User: The target is flagellar protein FliL from Rhodospirillales.

Target sequence: MLAGALAALPLLLAGGAARAGGPYRPPQNHFRLQPFAIPVPARGPFGLATVELDIVLKADIWRDYTRSQQPRLQGLLLAENWNLAVGNDGKVGAETALLLKQRATEIARDVLGDIVTEVLIVSLVVT

Starting minibinder: MSNPLKVDMKEVTLEDGTIVYAFKQMVNGTLYAKFFDENGNYLGIATIYDGKVIFKSKKLSEDQKRQLLKVVEEKYEEFLAEQ

The two are predicted to dock like this:
């Protein structure tokens, strides 16, 4: 009885902590890349989107390796010819964000291999 | 606490009258400059790292690259000075 209730508490606490929105300590298996910008010509010649990404690694032991590869990874992300579609409201919609995430994950896996679980978009702001 | 990106977008008019948009950003000590025409078509990329320049383009003449590189090198030095 009590053991069963204790087994449920970790799930409730995890859910409650996420709902409470308290200060987030990023998981140690995440690696935050330096922010970068993507031109968005559809917003005029000075349109851009600022992007911030996390690389989700299979384990925190891969952080040092990821750091060692960051110049190559960051360079490929910066060199990529991004084609960000902008919706009728002048913003990047969910479909475009998903395509960005998918392509960034492909690039990360090309550099780092199967230690990459996914890439997360932490921030995507069109100006 | 702003952590501004080192980015710049500049319209460059080349000696032949061609207009090129130069989008420049510096990340981790490397400058990346992408070039676009008036219609937003990609023209090429220049990178500067530790004073070494690589300029890749199939659409820009050598003289156009020379002119653009001058602009890019000036911005590279500006970004380094902001350290």
């Amino acid at each position: 009885m009590l053991a069963g209730a204790l087994a449920a508490l970790p799930l409730l606490l995890a859910g409650g902590a996420a709902r409470a929105g308290g200060p987030y300590r990023p998981p140690q298996n995440h690696f935050r890349l330096q922010p970068f910008a993507i031109p968005v010509p559809a917003r005029g010649p000075f349109g851009l989107a600022t992007v911030e990404l996390d690389i989700v690694l299979k384990a925190d032991i891969w952080r040092d390796y990821t750091r060692s590869q960051q110049p190559r990874l960051q360079g490929l992300l910066l060199a990529e010819n991004w084609n960000l579609a902008v919706g009728n409201d002048g913003k990047v919609g969910a479909e475009t964000a998903l395509l960005l995430k998918q392509r960034a994950t492909e690039i990360a896996r090309d550099v780092l291999g199967d230690i990459v679980t996914e890439v997360l978009i932490v921030s995507l702001v069109v100006t | 606490m702003s952590n501004p990106l080192k980015v710049d977008m500049k319209e460059v008019t080349l000696e032949d009258g061609t207009i090129v948009y130069a989008f420049k950003q510096m990340v981790n000590g490397t400058l990346y400059a992408k070039f676009f025409d008036e219609n937003g078509n990609y023209l090429g990329i220049a990178t500067i790292y530790d004073g070494k320049v690589i300029f890749k383009s199939k659409k820009l003449s050598e003289d156009q690259k020379r002119q653009l590189l001058k602009v890019v090198e000036e911005k590279y030095e500006e970004f380094l000075a902001e350290q």

Model: Every structure and outcome here comes from a computational prediction, not from an experiment.

User: What does F23M/N28Q do to the starting binder?

Model: Binder F23 rests on target A37 and P39, while loop residue N28 grazes target Q34. The mutant is a far poorer predicted binder, with no reliable placement on FliL. Either substitution could be responsible, and the starting design remains the template.

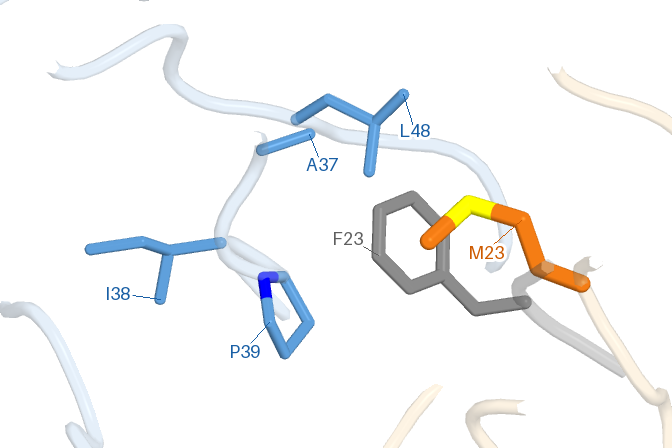
F23M beside target A37, I38, P39 and L48, with the old side chain gray, the new one orange and target residues blue. Only one of the repeated predictions is pictured each time, with dashes for its possible hydrogen bonds; the text goes by what most predictions agree on, which may be fewer bonds.

User: What about V27Y?

Model: V27, on the binder's second strand, touches target Q34, Q74 and L78. This mutant underperforms badly in silico. No trustworthy complex emerges, so there are no contacts to explain why tyrosine fares poorly in this background.

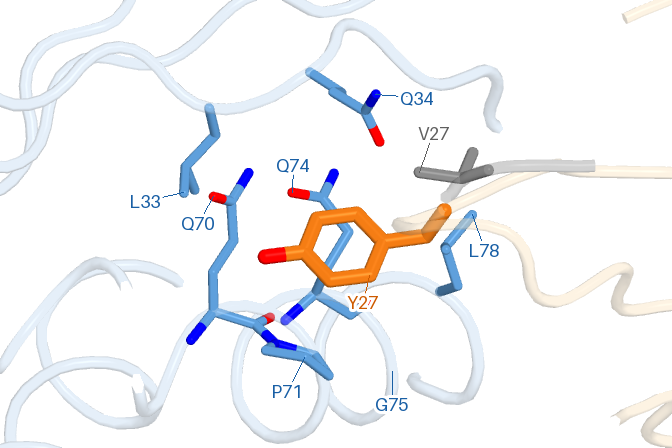
V27Y laid onto the template's pose, near target Q34, Q74 and L78.

User: And M9V/I48M?

Model: M9, on the binder's first strand, lies against target P45 and F46, while binder I48 has no consistent target contact. The mutant is a better predicted binder and becomes the template. V9 keeps only F46, M48 makes no steady contact, and binder F23 gains target I38. A smaller residue at 9 may let the sheet settle differently, but the two effects cannot be separated.

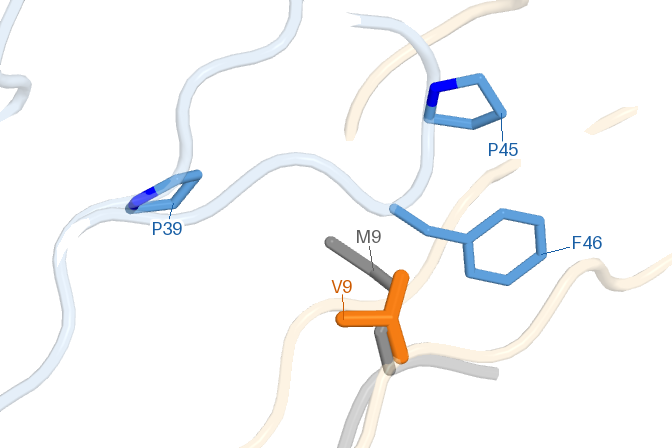
M9V with target P39, P45 and F46.

User: How does V27S fare?

Model: In this template, V27 leans on target L78. Serine gives a much poorer predicted binder with no dependable pose. A small polar side chain probably cannot cover the leucine as valine does.

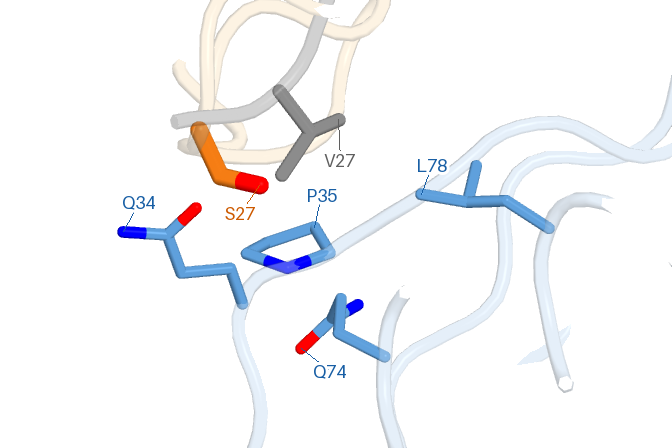
V27S laid onto the template's pose, near target Q34, Q74 and L78.

User: What happens with V9L/Y32L?

Model: V9 touches target F46, and Y32, on the binder's third strand, covers target helix residues G75 and L78. The pair underperforms heavily in silico. L9 retains F46, while L32 meets L78 and A79 but leaves G75. Binder Q25 gains target F36, but binder F23 and Y42 lose target I38 and N81, respectively. Glycine leaves a shallow patch on a helix that a ring may cover better than leucine, though V9L could also contribute.

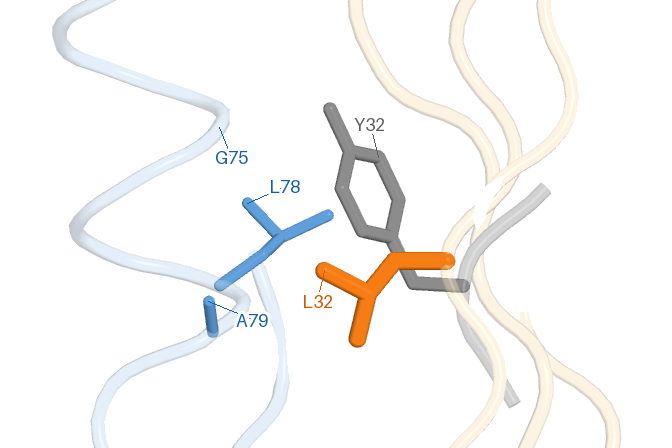
Y32L with target G75, L78 and A79.

User: What about G40H?

Model: G40, in a binder loop, only brushes target P41. Histidine outperforms it in silico and joins the template. H40 now sits against P41; elsewhere, binder V7 gains target L48 and binder K34 loses target A79. The likely benefit is a flat ring against proline, where glycine offered no side chain.

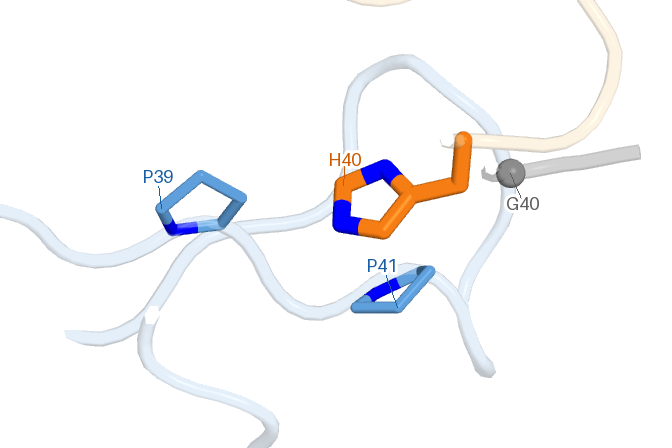
G40H with target P39 and P41.

User: And L5W/V27S?

Model: Binder loop residue L5 contacts target F36 and A37, and V27 meets target Q34, Q74 and L78. The result is a far poorer predicted binder that cannot be placed with confidence. V27S was already damaging alone, so this says little about tryptophan.

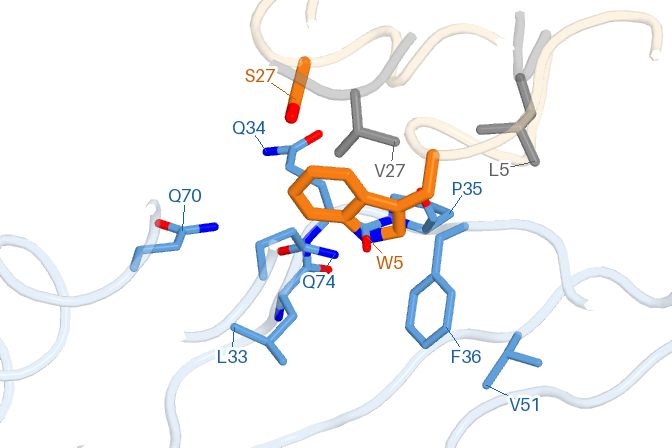
L5W/V27S laid onto the template's pose, near target Q34, P35, F36 and Q74.

User: What does F23I/Y32F do?

Model: F23 spans target A37, I38, P39 and L48, while Y32 covers target G75 and L78. In silico, the mutant underperforms by a wide margin. I23 keeps only P39 and L48, F32 keeps both partners, and binder V9 gains L48. The shorter, branched isoleucine may cover the target strand too poorly, although the missing hydroxyl at 32 could matter too.

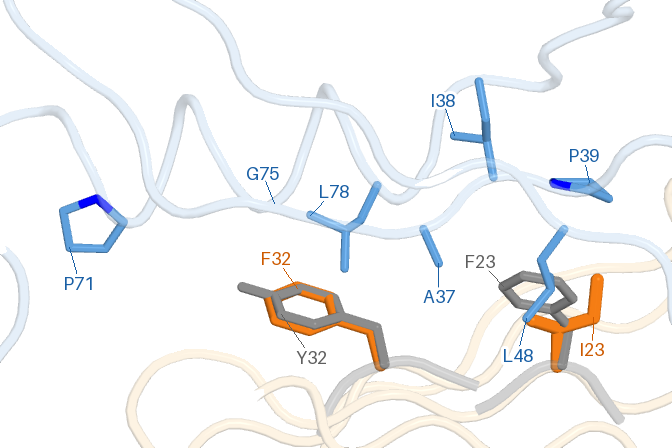
F23I/Y32F with target A37, I38, P39, G75 and L78.

User: How about L5I/F36R?

Model: L5 touches target F36 and A37, and the binder's own F36 rests on target P39. This is a poorer predicted binder. I5 contacts target P35, F36 and T50, while R36 keeps P39 and hydrogen-bonds to target N81 and the W82 backbone. Those bonds may not repay the cost of partly burying a charge, but neither substitution is isolated.

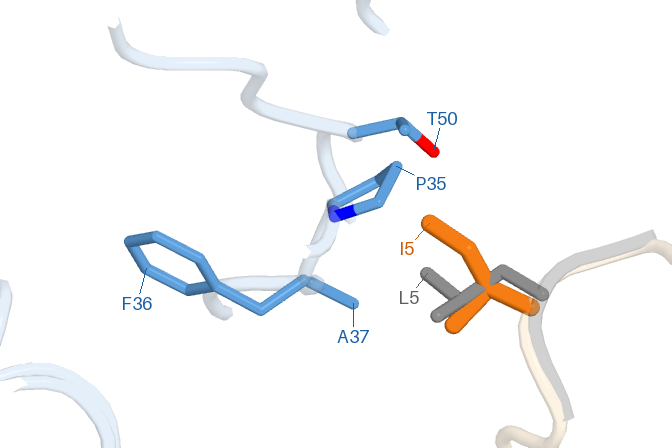
L5I with target P35, F36, A37 and T50.

User: What happens with H40R?

Model: H40 lies against target P41. Arginine makes a much poorer predicted binder, even though it keeps that contact, hydrogen-bonds to the P41 backbone, and binder K34 regains target A79. The contacts do not explain the loss; perhaps a compact ring suits this loop better than a long, charged chain.

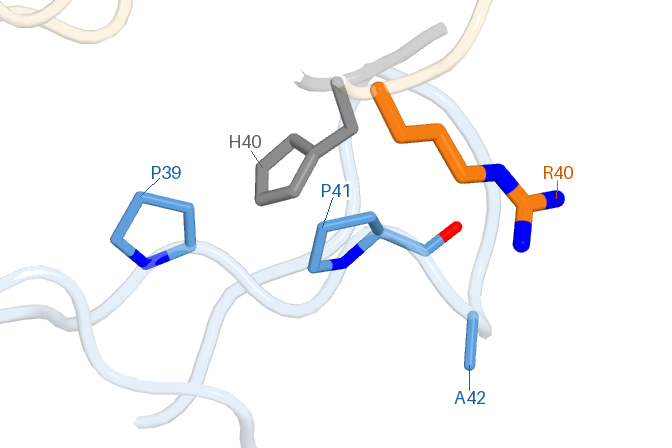
H40R with target P39, P41 and A42.

User: And F23Y/F36W?

Model: F23 contacts target A37, I38, P39 and L48, and binder F36 shares P39. The mutant strongly underperforms in silico. Y23 hydrogen-bonds to the backbone of target P45 but leaves A37 and I38, while W36 stays on P39. Target L48 trades binder V7 for V9. Enlarging both rings around one proline may push position 23 off the target strand.

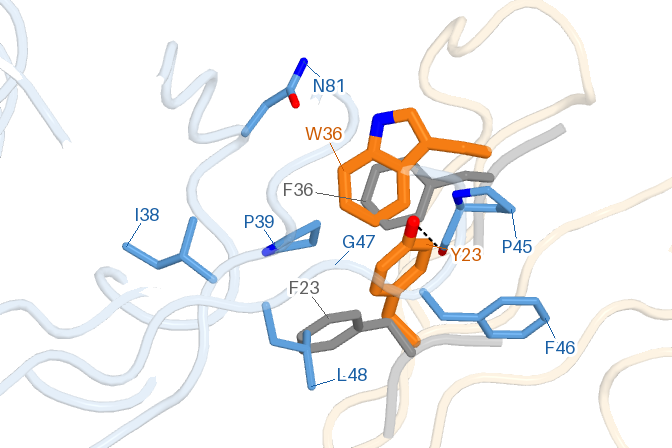
F23Y/F36W with target I38, P39, P45 and L48.

User: What about V9I/H40I?

Model: V9 touches target F46, and H40 touches target P41. Together the substitutions give a poorer predicted binder. Both contacts survive, with I9 adding target L48 and I40 adding target P45, so lost contacts are not the explanation. Shape at either position may matter more than added hydrophobic surface.

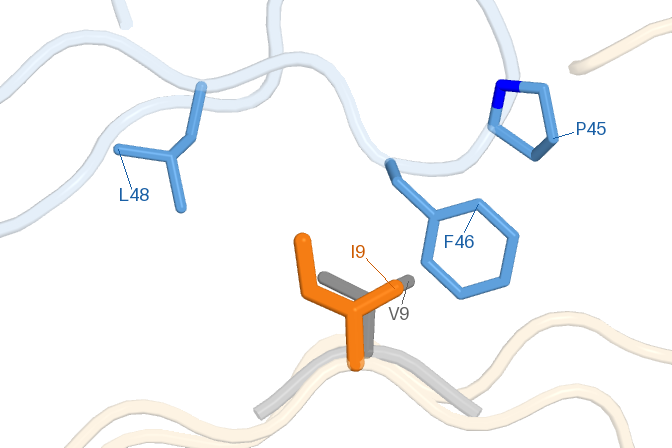
V9I with target P45, F46 and L48.

User: How does Y21I/Q25E fare?

Model: Both sit on the binder's second strand. Y21 covers target P45 and F46, while Q25 touches target A37 and L78 and hydrogen-bonds to the A37 backbone. The pair underperforms severely in silico. I21 loses F46; E25 retains its partners and a backbone bond, and adds target F36. Losing the ring, burying a carboxylate among nonpolar residues, or both could explain the drop.

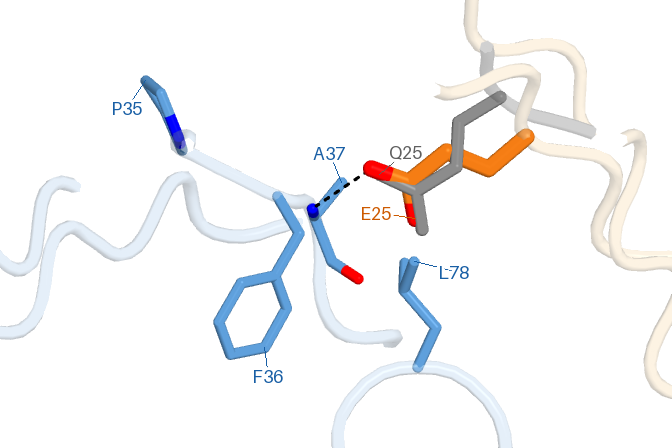
Q25E with target P35, F36, A37 and L78.

User: What does Q25N/K34V do?

Model: Q25 hydrogen-bonds to the target backbone at A37, and third-strand K34 does so at target L78 and E80. The mutant is a far poorer predicted binder, and its position on FliL is uncertain. Valine cannot donate side-chain hydrogen bonds at the end of the target helix, and asparagine may be too short to reach A37, so both anchors may be lost.

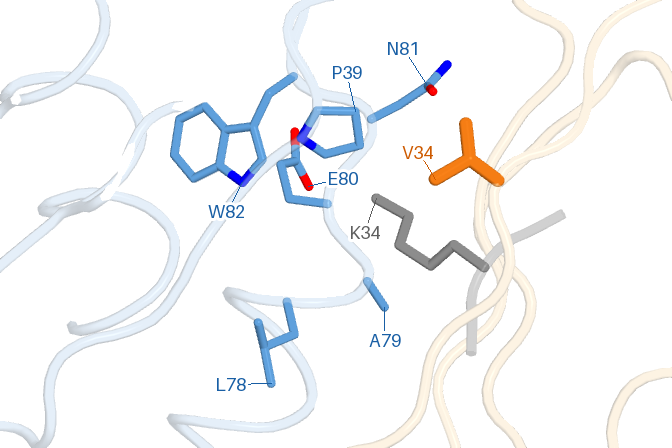
K34V with target L78, A79 and E80.

User: What about F23M alone?

Model: F23 sits across target A37, I38, P39 and L48. The mutant performs about the same in silico, and the template keeps phenylalanine. M23 reaches the same residues, and binder V9 gains L48. Flexible methionine apparently fills the ring's space. This casts suspicion on N28Q in the earlier pair, although the template has since changed.

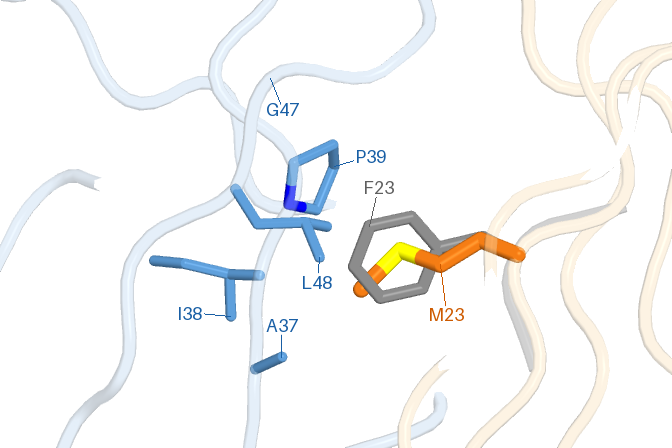
F23M with target A37, I38, P39 and L48.

User: And K24I/V27Y?

Model: K24, on the binder's second strand, has no consistent target contact, and V27 meets target Q34, Q74 and L78. The mutant outperforms the template in silico, and both substitutions carry forward. Y27 keeps valine's partners and extends to target P71, while I24 makes no steady contact. Since V27Y alone fared badly in the starting design, tyrosine appears to depend on its background. Isoleucine may stabilize the strand, or the substitutions adopted earlier may help accommodate the ring.

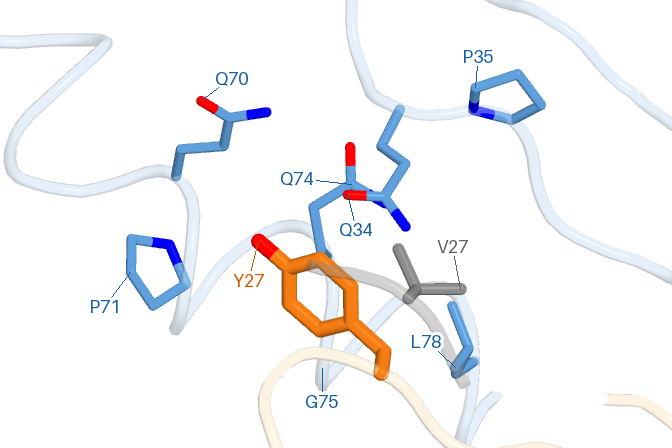
V27Y with target Q34, P71, Q74 and L78.

User: What happens with F23M/F36Q?

Model: F23 covers target A37, I38, P39 and L48, and binder F36 now touches target P39 and F46. This is a much poorer predicted binder. M23 preserves its contacts, but Q36 only skims target P39 and P41. Binder L5, Y21 and Y27 lose target P35, F46 and P71, respectively. Y27 gains target F36 and a bond to the Q34 backbone, and binder V9 gains L48. Because F23M was neutral in the previous template, losing the ring at 36 is the likelier cause.

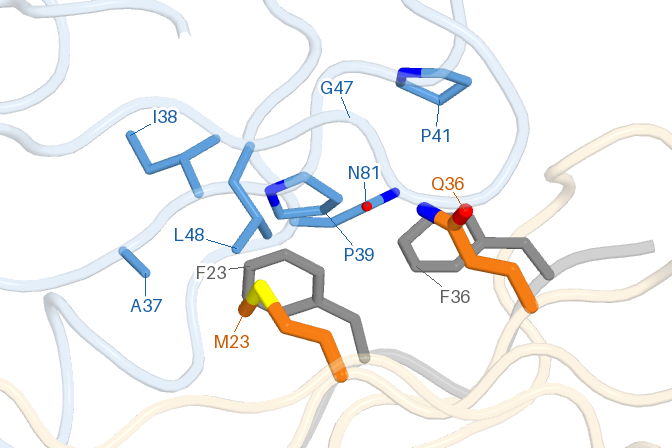
F23M/F36Q with target A37, I38, P39, P41 and L48.

User: Which design comes out best overall?

Model: The template carrying M9V/K24I/V27Y/G40H/I48M is a far better predicted binder than the start, with a confidently modelled interface.

Its sequence: MSNPLKVDVKEVTLEDGTIVYAFIQMYNGTLYAKFFDENHNYLGIATMYDGKVIFKSKKLSEDQKRQLLKVVEEKYEEFLAEQ

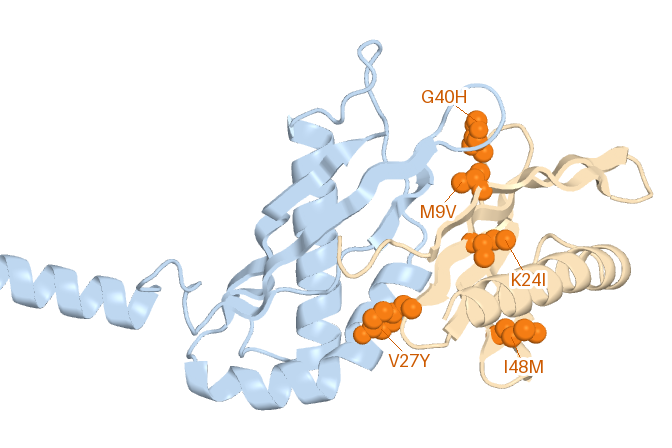
The whole final complex, with the target pale blue, the binder pale orange and side chains that differ from the start as orange spheres.

User: What does this target want from a binder?

Model: The predictions favor a largely hydrophobic, aromatic sheet face with a few hydrogen bonds to the target backbone. At its center, binder position 23 covers target A37, I38, P39 and L48 with phenylalanine or methionine, beside binder F36 on P39 and F46. Binder L5, V7 and V9 extend this nonpolar surface. Along the target's proline-containing loop, rings are favored: binder Y21 covers G44, P45 and F46, and H40 meets P41 and F46, with both bonding to the loop's backbone in the final model.

Against the target helix, the predictions favor binder Y32 over G75, L78 and A79, and a residue at 27 that covers L78: valine, or tyrosine in the later background with I24. Binder I45 and Y42 add contacts with target A79 and N81. Binder Q25 and K34 supply polar anchors to the target backbone at A37, L78 and E80.

The predictions disfavor serine at binder position 27 and arginine at 40. With less certainty, because the substitutions came in pairs, they also disfavor isoleucine or tyrosine at 23, removing the rings at 21, 32 or 36, and altering the anchors at 25 and 34. Extra contacts or hydrogen bonds alone do not guarantee a better predicted binder.